The target is the Panacea domain of an antitoxin SocA-like protein from Alphaproteobacteria. Its binding site is mostly helical, combining the stretch from Leu32 to Ala40 with that from Glu106 to Ser120 and nearby residues. The binder is an 82-residue minibinder that faces this site with two helices.

Target sequence: MTPRQELVLAALSAGQSNSELSPVQAQKLFFLIDKNVALALGGQQFNFEPYDYGPFDSAVYSDLDWLSVPQEGSVEIVRSGRYRTYRLTQRGLQLGQQRLDQLDPETRSYFGRAKDWVKSLSFQDLVRSIYQAYPETRANSIFRG

Starting binder: SYDRGEQELFALELQLLKLASKLPDPEAIRRAQRYIFRGFEEALAEYRRRKSRGEGSEEELAREAMALFRRLVEEAARRDAQ

A model of the two together, with the target as the first chain:
């Protein structure tokens, strides 16, 4: 497990909400972490570029997929029809909380606030809100809202 | 999960953090991030306290919390400029 993958578990375990994230929620969560707390983390973790619905890095999905392999056993991918969501197993929750406890209090709080915020918004409101704060991320947008 | 007032307050934090990211040096950016985070936490706590006590409509309390947040950040920015 890489240091970045430990931070992935930490972010999913943070805040008051459950660990379940849609793909767009995961992308936006790690985008916000990179934008607003990278200095506390020793640097940017991903390389987001503008894509169909704003900032995107396929490495977010690669990390979640790797964490879901049986040997890692930290993430579960739940499929429902055409949709998927990511959530922590009990092992992933324990590892994520251990990593959160190593963050300074302000950074740990931001992980929780950002996660709770992305989970609280509809798809449309989340994408719209990110474009309002970060207009440059619209460059390749297909979003019609 | 966040209610609408909390969602709006977080969106304001994003705007303020974006502005702070344009400061000319990393130490100034780091100090601004810290006082923005502190202002957010205080404004959020005040919003939740007043909501739990029924001290206004959600829309009114959110507006007042956002005004408080802006004032806290402005005061901190002035102190930092000294």
């Amino acid at each position: 497990m890489t240091p970045r993958q430990e931070l992935v578990l930490a972010a999913l375990s943070a805040g008051q909400s459950n660990s379940e994230l849609s793909p767009v929620q995961a992308q936006k969560l790690f985008f916000l972490i990179d934008k607003n707390v990278a200095l506390a983390l020793g640097g940017q973790q991903f390389n987001f570029e503008p894509y169909d619905y704003g900032p995107f890095d396929s490495a977010v999905y690669s990390d979640l997929d790797w964490l879901s392999v049986p040997q890692e056993g930290s993430v579960e991918i739940v499929r429902s029809g055409r949709y998927r969501t990511y959530r922590l197993t009990q092992r992933g929750l324990q590892l994520g909380q251990q990593r959160l406890d190593q963050l300074d209090p302000e950074t740990r709080s931001y992980f929780g606030r950002a996660k709770d915020w992305v989970k609280s918004l509809s798809f449309q409101d989340l994408v719209r809100s990110i474009y309002q704060a970060y207009p440059e991320t619209r460059a390749n947008s297909i979003f019609r809202g | 999960s966040y209610d609408r007032g909390e969602q709006e307050l977080f969106a304001l934090e994003l705007q303020l953090l974006k502005l702070a990211s344009k400061l000319p040096d990393p130490e100034a950016i780091r100090r601004a991030q810290r006082y923005i985070f502190r202002g957010f936490e205080e404004a959020l706590a005040e919003y939740r306290r007043r909501k739990s006590r029924g001290e206004g409509s959600e829309e009114e309390l959110a507006r007042e919390a956002m005004a408080l947040f802006r004032r806290l950040v402005e005061e901190a920015a002035r102190r930092d400029a000294q």

Every structure and outcome here comes from computation, and no affinity is measured. Each variant changes the binder and is compared with the parent, the best design so far.

## Variant 1

Q: Arg30 grazes target Leu39, and Gln33 hydrogen-bonds to the backbone of target Asn36, both from the second helix. What do Arg30Gln and Gln33Met do?

A: The pair is predicted to be neutral, so the parent stays. Gln30 rests against Leu39 and Met33 against Asn36; this packing may offset the lost hydrogen bond.

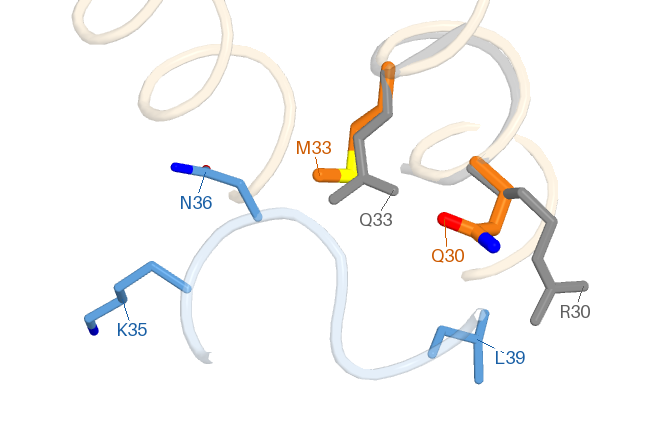
Arg30Gln and Gln33Met near target Lys35, Asn36 and Leu39, with old side chains gray, new ones orange and target residues blue. Each close-up shows one of several predicted models, with close polar atoms joined by dashes; the text follows the consensus of the predictions, so the two can differ.

## Variant 2

Q: Leu14, in the first helix, contacts target Leu32, Trp117 and Ala133. Glu41, in the second, hydrogen-bonds to target Ser109 and forms a salt bridge with Arg113. How do Leu14Phe and Glu41Tyr fare?

A: Predicted affinity falls sharply, and the complex cannot be modelled reliably. Crowding at 14 or the lost charge at 41 could be responsible.

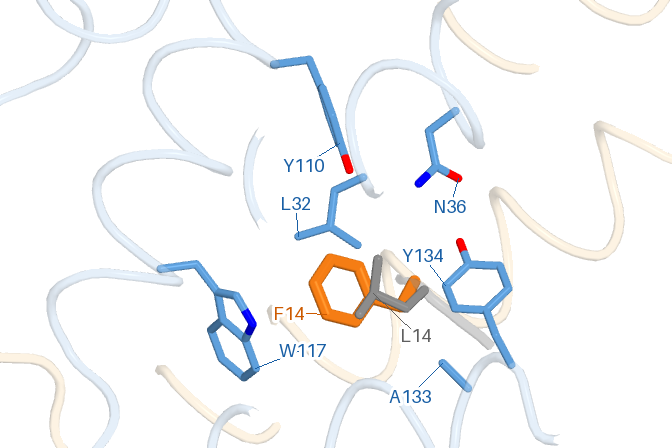
Leu14Phe among target Leu32, Trp117 and Ala133.

## Variant 3

Q: Leu17, in the first helix, lies against target Asn36. What follows from Leu17Lys?

A: Predicted affinity decreases greatly. Lysine still reaches Asn36, but binder Phe37 shifts from target Val37 and Tyr110 toward Ser109 and Arg113. A charge may be hard to accommodate here, disturbing nearby packing.

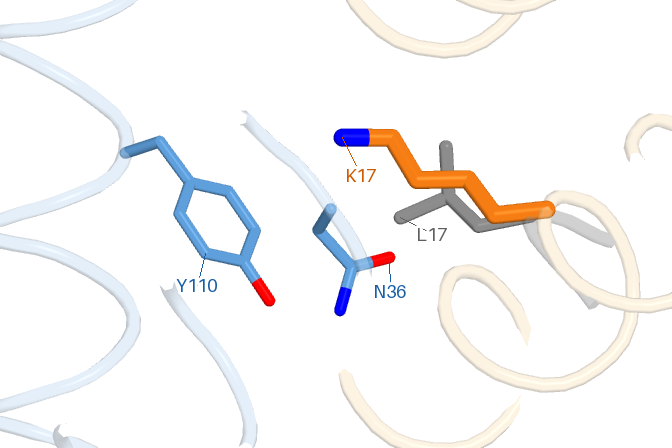
Leu17Lys beside target Asn36 and Tyr110.

## Variant 4

Q: Further along that helix, Lys18 touches target Tyr134 and forms a salt bridge with Glu136. What about Lys18Val?

A: Predicted affinity rises, and this becomes the parent. Valine keeps the Tyr134 contact without the salt bridge, suggesting that a compact nonpolar group serves better than a flexible charged one.

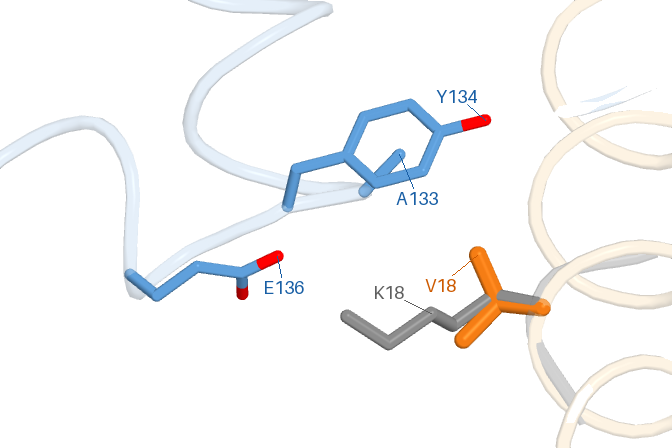
Lys18Val with target Ala133, Tyr134 and Glu136.

## Variant 5

Q: Arg30 now contacts target Leu39 and hydrogen-bonds to its backbone, while Phe37, in the second helix, meets target Val37 and Tyr110. What happens with Arg30Ala and Phe37Val?

A: Together they are expected to reduce affinity greatly. Ala30 hardly reaches Leu39, and the new valine touches target Glu106 instead. Binder Phe10 loses target Leu32, and binder Glu41 loses its salt bridge. Shrinking both side chains probably loosens the fit.

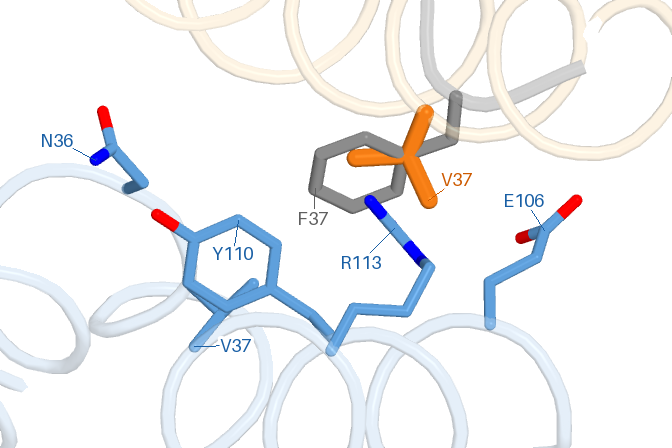
Phe37Val near target Val37, Glu106 and Tyr110.

## Variant 6

Q: Tyr2, in the opening loop, lies against target Asp116 and Trp117. Glu13, in the first helix, forms a salt bridge with target Arg113. What do Tyr2Phe and Glu13Thr bring?

A: Predicted affinity increases, and both are carried forward. Phe2 adds a contact with Arg113, while Thr13 has no lasting partner. Arg113 may be well served by nonpolar cover, though neither change can be credited alone.

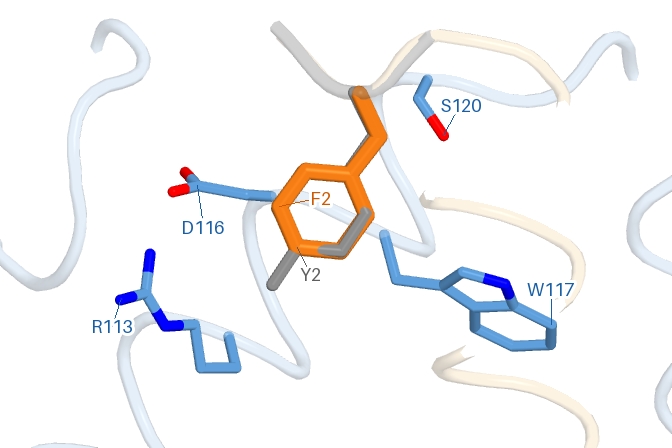
Tyr2Phe beside target Arg113, Asp116 and Trp117.

## Variant 7

Q: Phe40, in the second helix, leans on target Arg113. How does Phe40Trp compare?

A: It is predicted to be strongly deleterious. Tryptophan touches target Tyr110 as well as Arg113, but binder Ile29 loses target Leu39, which Arg30 now contacts. The larger ring may push the helix out of position.

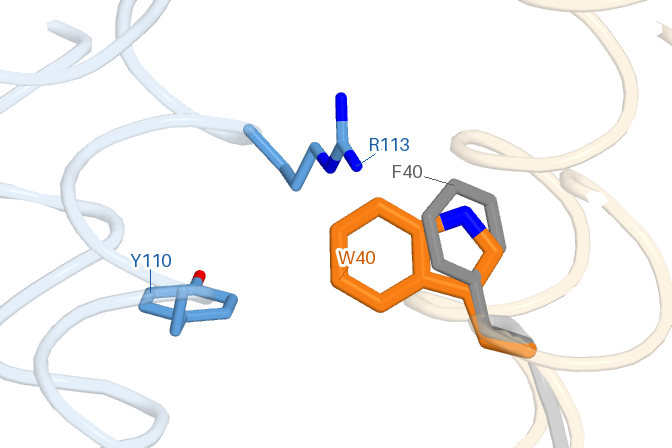
Phe40Trp with target Tyr110 and Arg113.

## Variant 8

Q: Pro26, early in the second helix, only brushes target Leu39. Does Pro26Lys matter?

A: Predicted affinity holds steady, and the parent stays. Lysine settles against Leu39, but this peripheral contact seems to add little.

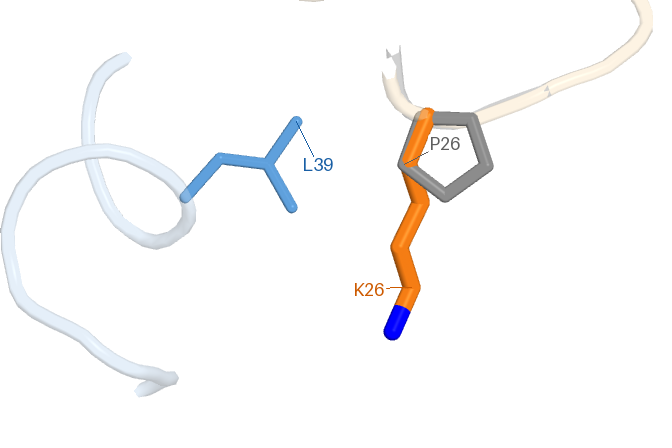
Pro26Lys next to target Leu39.

## Variant 9

Q: The terminal Ser1 grazes target Ser120, and Phe40 covers target Arg113. What comes of Ser1Glu and Phe40Gly?

A: Predicted affinity falls. Glu1 gains contact with Ser120, while Gly40 scarcely reaches Arg113. Removing the ring is a plausible cause, especially as glycine also tends to destabilize helices, but it is not tested alone.

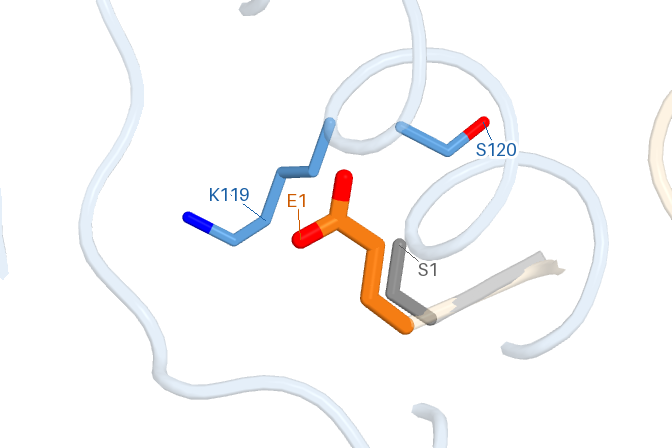
Ser1Glu near target Lys119 and Ser120.

## Variant 10

Q: Ala11, in the first helix, is just within reach of target Trp117. What does Ala11Leu do?

A: It is predicted to be neutral and is not kept. Leucine reaches target Ser129, and binder Gln15 meets target Ala133. Extra contact along this edge apparently contributes little.

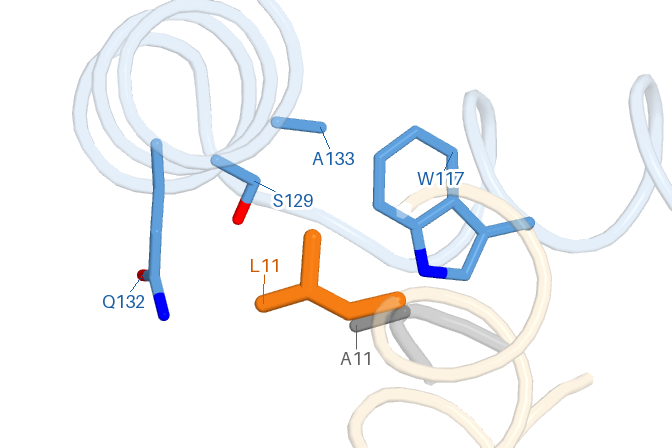
Ala11Leu near target Trp117, Ser129 and Ala133.

## Variant 11

Q: Phe2 contacts target Arg113, Asp116 and Trp117; Phe37 contacts target Val37, Glu106 and Tyr110. What is the effect of Phe2Trp with Phe37Ile?

A: The pair is expected to enhance affinity and gives the new parent. Trp2 extends to target Ser120, while Ile37 keeps Glu106 and Tyr110. Binder Glu41 also gains packing against Arg113, although binder Gln7 loses some. Broader cover at 2 or a better fit at 37 could explain the gain.

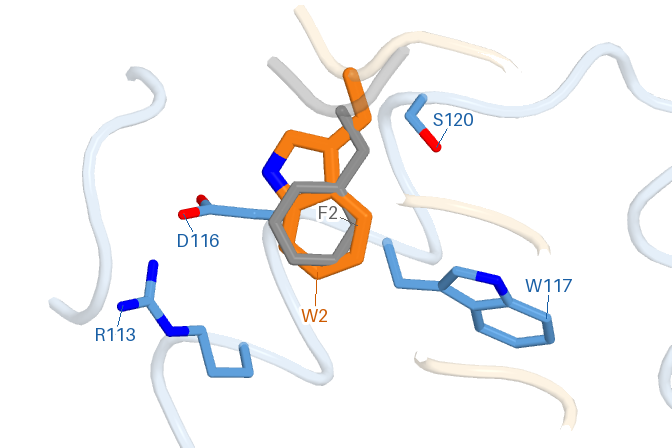
Phe2Trp with target Arg113, Asp116, Trp117 and Ser120.

## Variant 12

Q: Trp2 spans target Arg113, Asp116, Trp117 and Ser120. What happens with Trp2Tyr?

A: Predicted affinity is essentially unchanged, so tryptophan stays. Tyrosine covers the same residues and hydrogen-bonds to the Arg113 backbone. Either ring seems adequate.

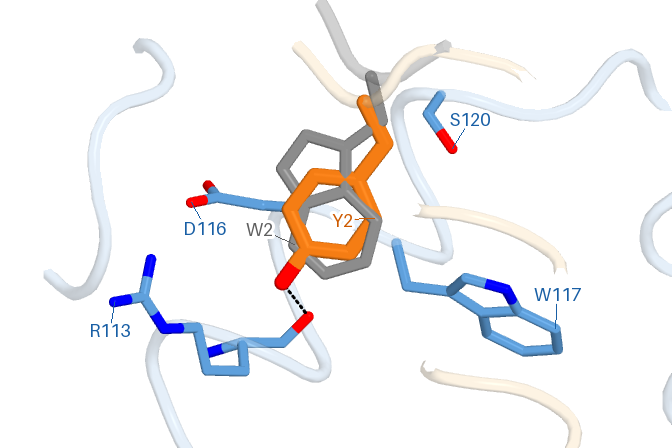
Trp2Tyr against target Arg113, Asp116, Trp117 and Ser120.

## Variant 13

Q: Gln7, in the first helix, hydrogen-bonds with target Trp117 and Ser120 and touches Leu121. Arg30 contacts target Leu39, forms a salt bridge with Asp104 and hydrogen-bonds to Thr107. What about Gln7Tyr and Arg30Phe?

A: Predicted affinity decreases. Tyr7 meets Trp117 and Leu121, and Phe30 meets target Leu39 and Ala40, but their predecessors' polar bonds vanish. Binder Trp2 also loses target Arg113 and Ser120. Either ring might disturb the fit.

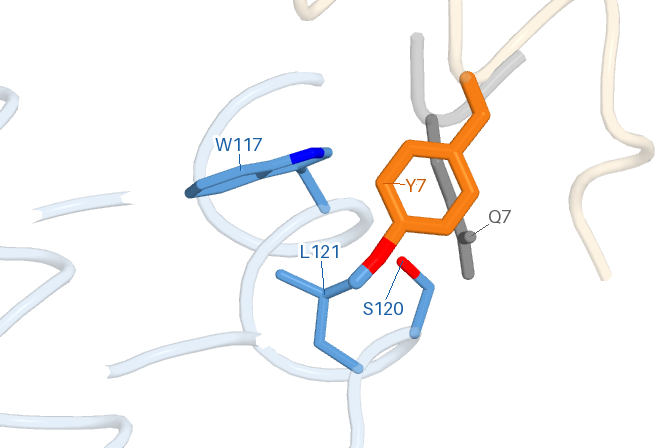
Gln7Tyr beside target Trp117, Ser120 and Leu121.

## Variant 14

Q: Leu17 touches target Asn36, and Arg34, in the second helix, touches target Glu106. How do Leu17Pro and Arg34Lys fare?

A: They are expected to reduce affinity. Lys34 keeps Glu106, but Pro17 moves to target Lys35, and binder Leu14 replaces Val18 against target Tyr134. Proline may distort the first helix, though the lysine could also contribute.

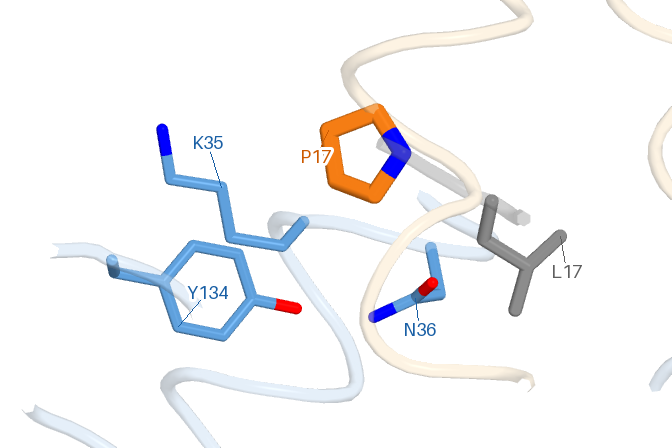
Leu17Pro near target Lys35, Asn36 and Tyr134, with the old binder laid onto the new pose.

## Variant 15

Q: Phe10, in the first helix, nestles among target Tyr110, Arg113, Ala114 and Trp117, with Trp2 nearby on Arg113, Asp116, Trp117 and Ser120. What do Trp2Tyr and Phe10Val do?

A: Predicted affinity falls steeply, and no trustworthy binding arrangement emerges. Since Trp2Tyr alone is neutral in this parent, Phe10Val is the likely cause. Valine is probably too small to fill the pocket.

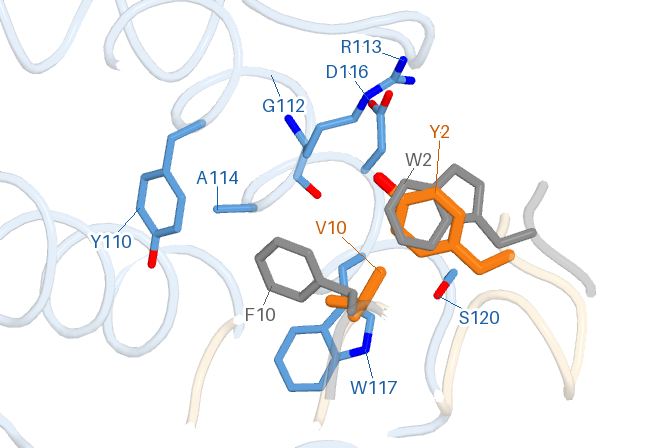
Phe10Val and Trp2Tyr near target Tyr110, Arg113, Ala114 and Trp117, with the variant laid onto the earlier design's pose.

## Variant 16

Q: Gln7 hydrogen-bonds with target Trp117 and Ser120 and rests on Leu121. What follows from Gln7Ile?

A: The change is predicted to be neutral and is not adopted. Isoleucine retains the backbone hydrogen bond with Trp117 and lies against Ser120 and Leu121, while binder Trp2 gains a backbone hydrogen bond with Ser120. Glutamine's amide thus seems replaceable.

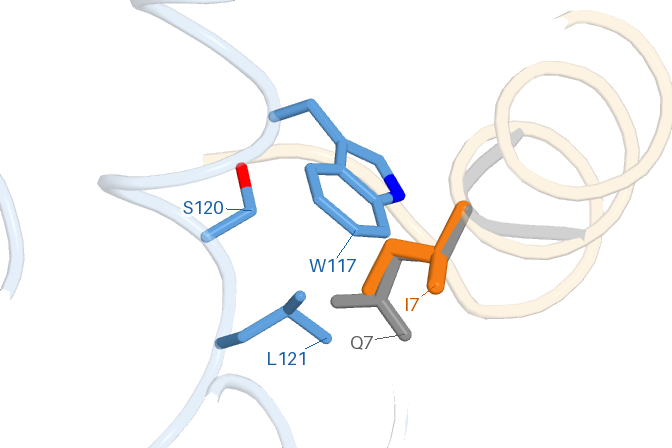
Gln7Ile with target Trp117, Ser120 and Leu121.

## Variant 17

Q: Arg48, in the second helix, sits near the similarly charged target Arg113. What does Arg48Glu do?

A: Predicted affinity stays about level, and the parent stands. Glutamate makes no persistent target contact, so the charge here probably matters little.

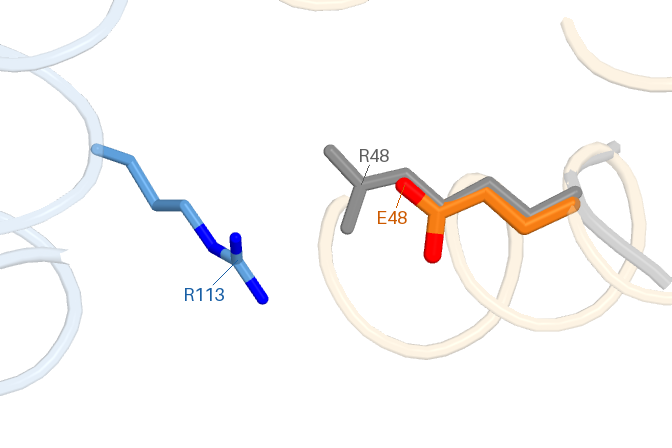
Arg48Glu near target Arg113.

## Variant 18

Q: Leu14 contacts target Leu32 and Trp117, while Glu41 bonds with target Ser109 and Arg113. How do Leu14Ile and Glu41Asp compare?

A: They are predicted to be neutral, leaving the parent in place. Ile14 keeps leucine's partners and adds target Tyr134; Asp41 keeps the hydrogen bond and salt bridge. Preserving each side chain's chemistry appears sufficient.

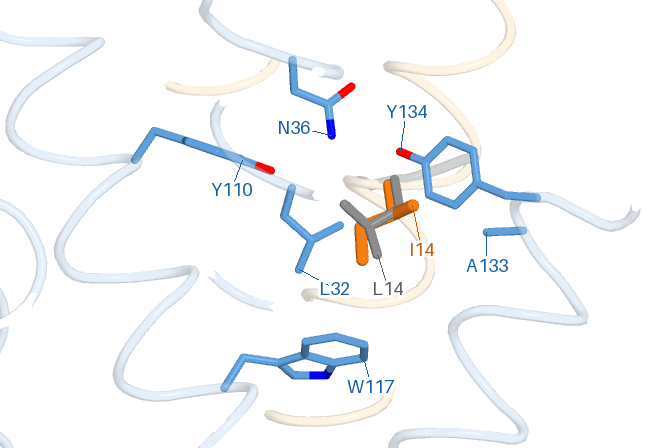
Leu14Ile among target Leu32, Trp117 and Tyr134.

## Variant 19

Q: Trp2 covers target Arg113, Asp116, Trp117 and Ser120, and Leu17 touches target Asn36. What comes of Trp2Phe and Leu17Gly?

A: Predicted affinity hardly moves, and neither is kept. Phe2 loses Ser120 and Gly17 only skims Asn36, while binder Gln7 and Leu14 regain some packing. Leucine seems dispensable, so the earlier losses at 17 more likely reflect what is introduced.

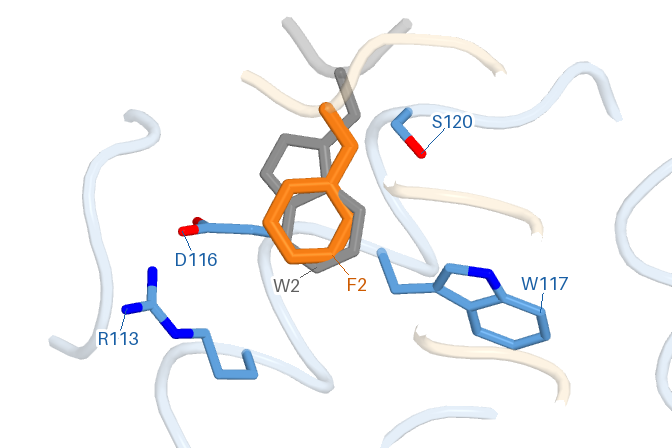
Trp2Phe beside target Arg113, Asp116, Trp117 and Ser120.

## What the predictions favor

The best design is variant 11, which differs from the start by Tyr2Trp, Glu13Thr, Lys18Val and Phe37Ile. Its predicted affinity is far higher, and its interface is modelled with confidence.

Final binder: SWDRGEQELFALTLQLLVLASKLPDPEAIRRAQRYIIRGFEEALAEYRRRKSRGEGSEEELAREAMALFRRLVEEAARRDAQ

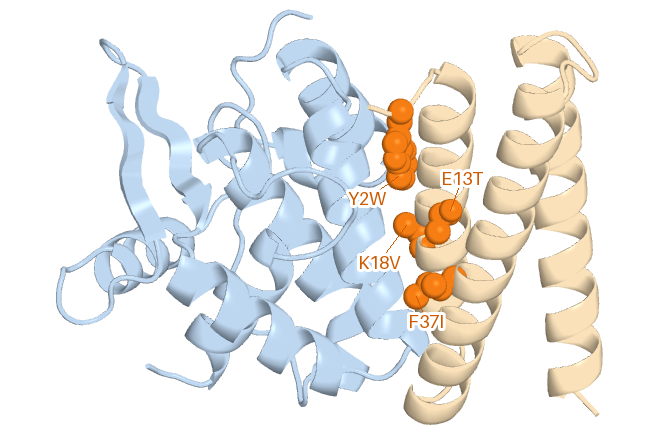
The final complex, with the target pale blue, the binder pale orange and side chains that differ from the start as orange spheres.

The predictions favor aromatic cover around target Arg113 and Trp117: phenylalanine at binder positions 10 and 40, and tryptophan, tyrosine or phenylalanine at 2. They also favor leucine or isoleucine at 14, valine at 18 against target Tyr134, and isoleucine at 37 against target Tyr110. An acidic residue at 41 suits target Ser109 and Arg113. Arg30 supplies polar bonds to target Asp104 and Thr107, and position 7 accepts glutamine or isoleucine. Positions 11, 26 and 48 appear forgiving, and the starting salt bridges at 13 and 18 are unnecessary.

The clearest changes to avoid are valine at 10, lysine at 17 and tryptophan at 40. Paired changes also caution against proline at 17, glycine at 40, shrinking 30 and 37 together, and aromatic rings at 7, 14, 30 or 41, though their separate effects remain unresolved.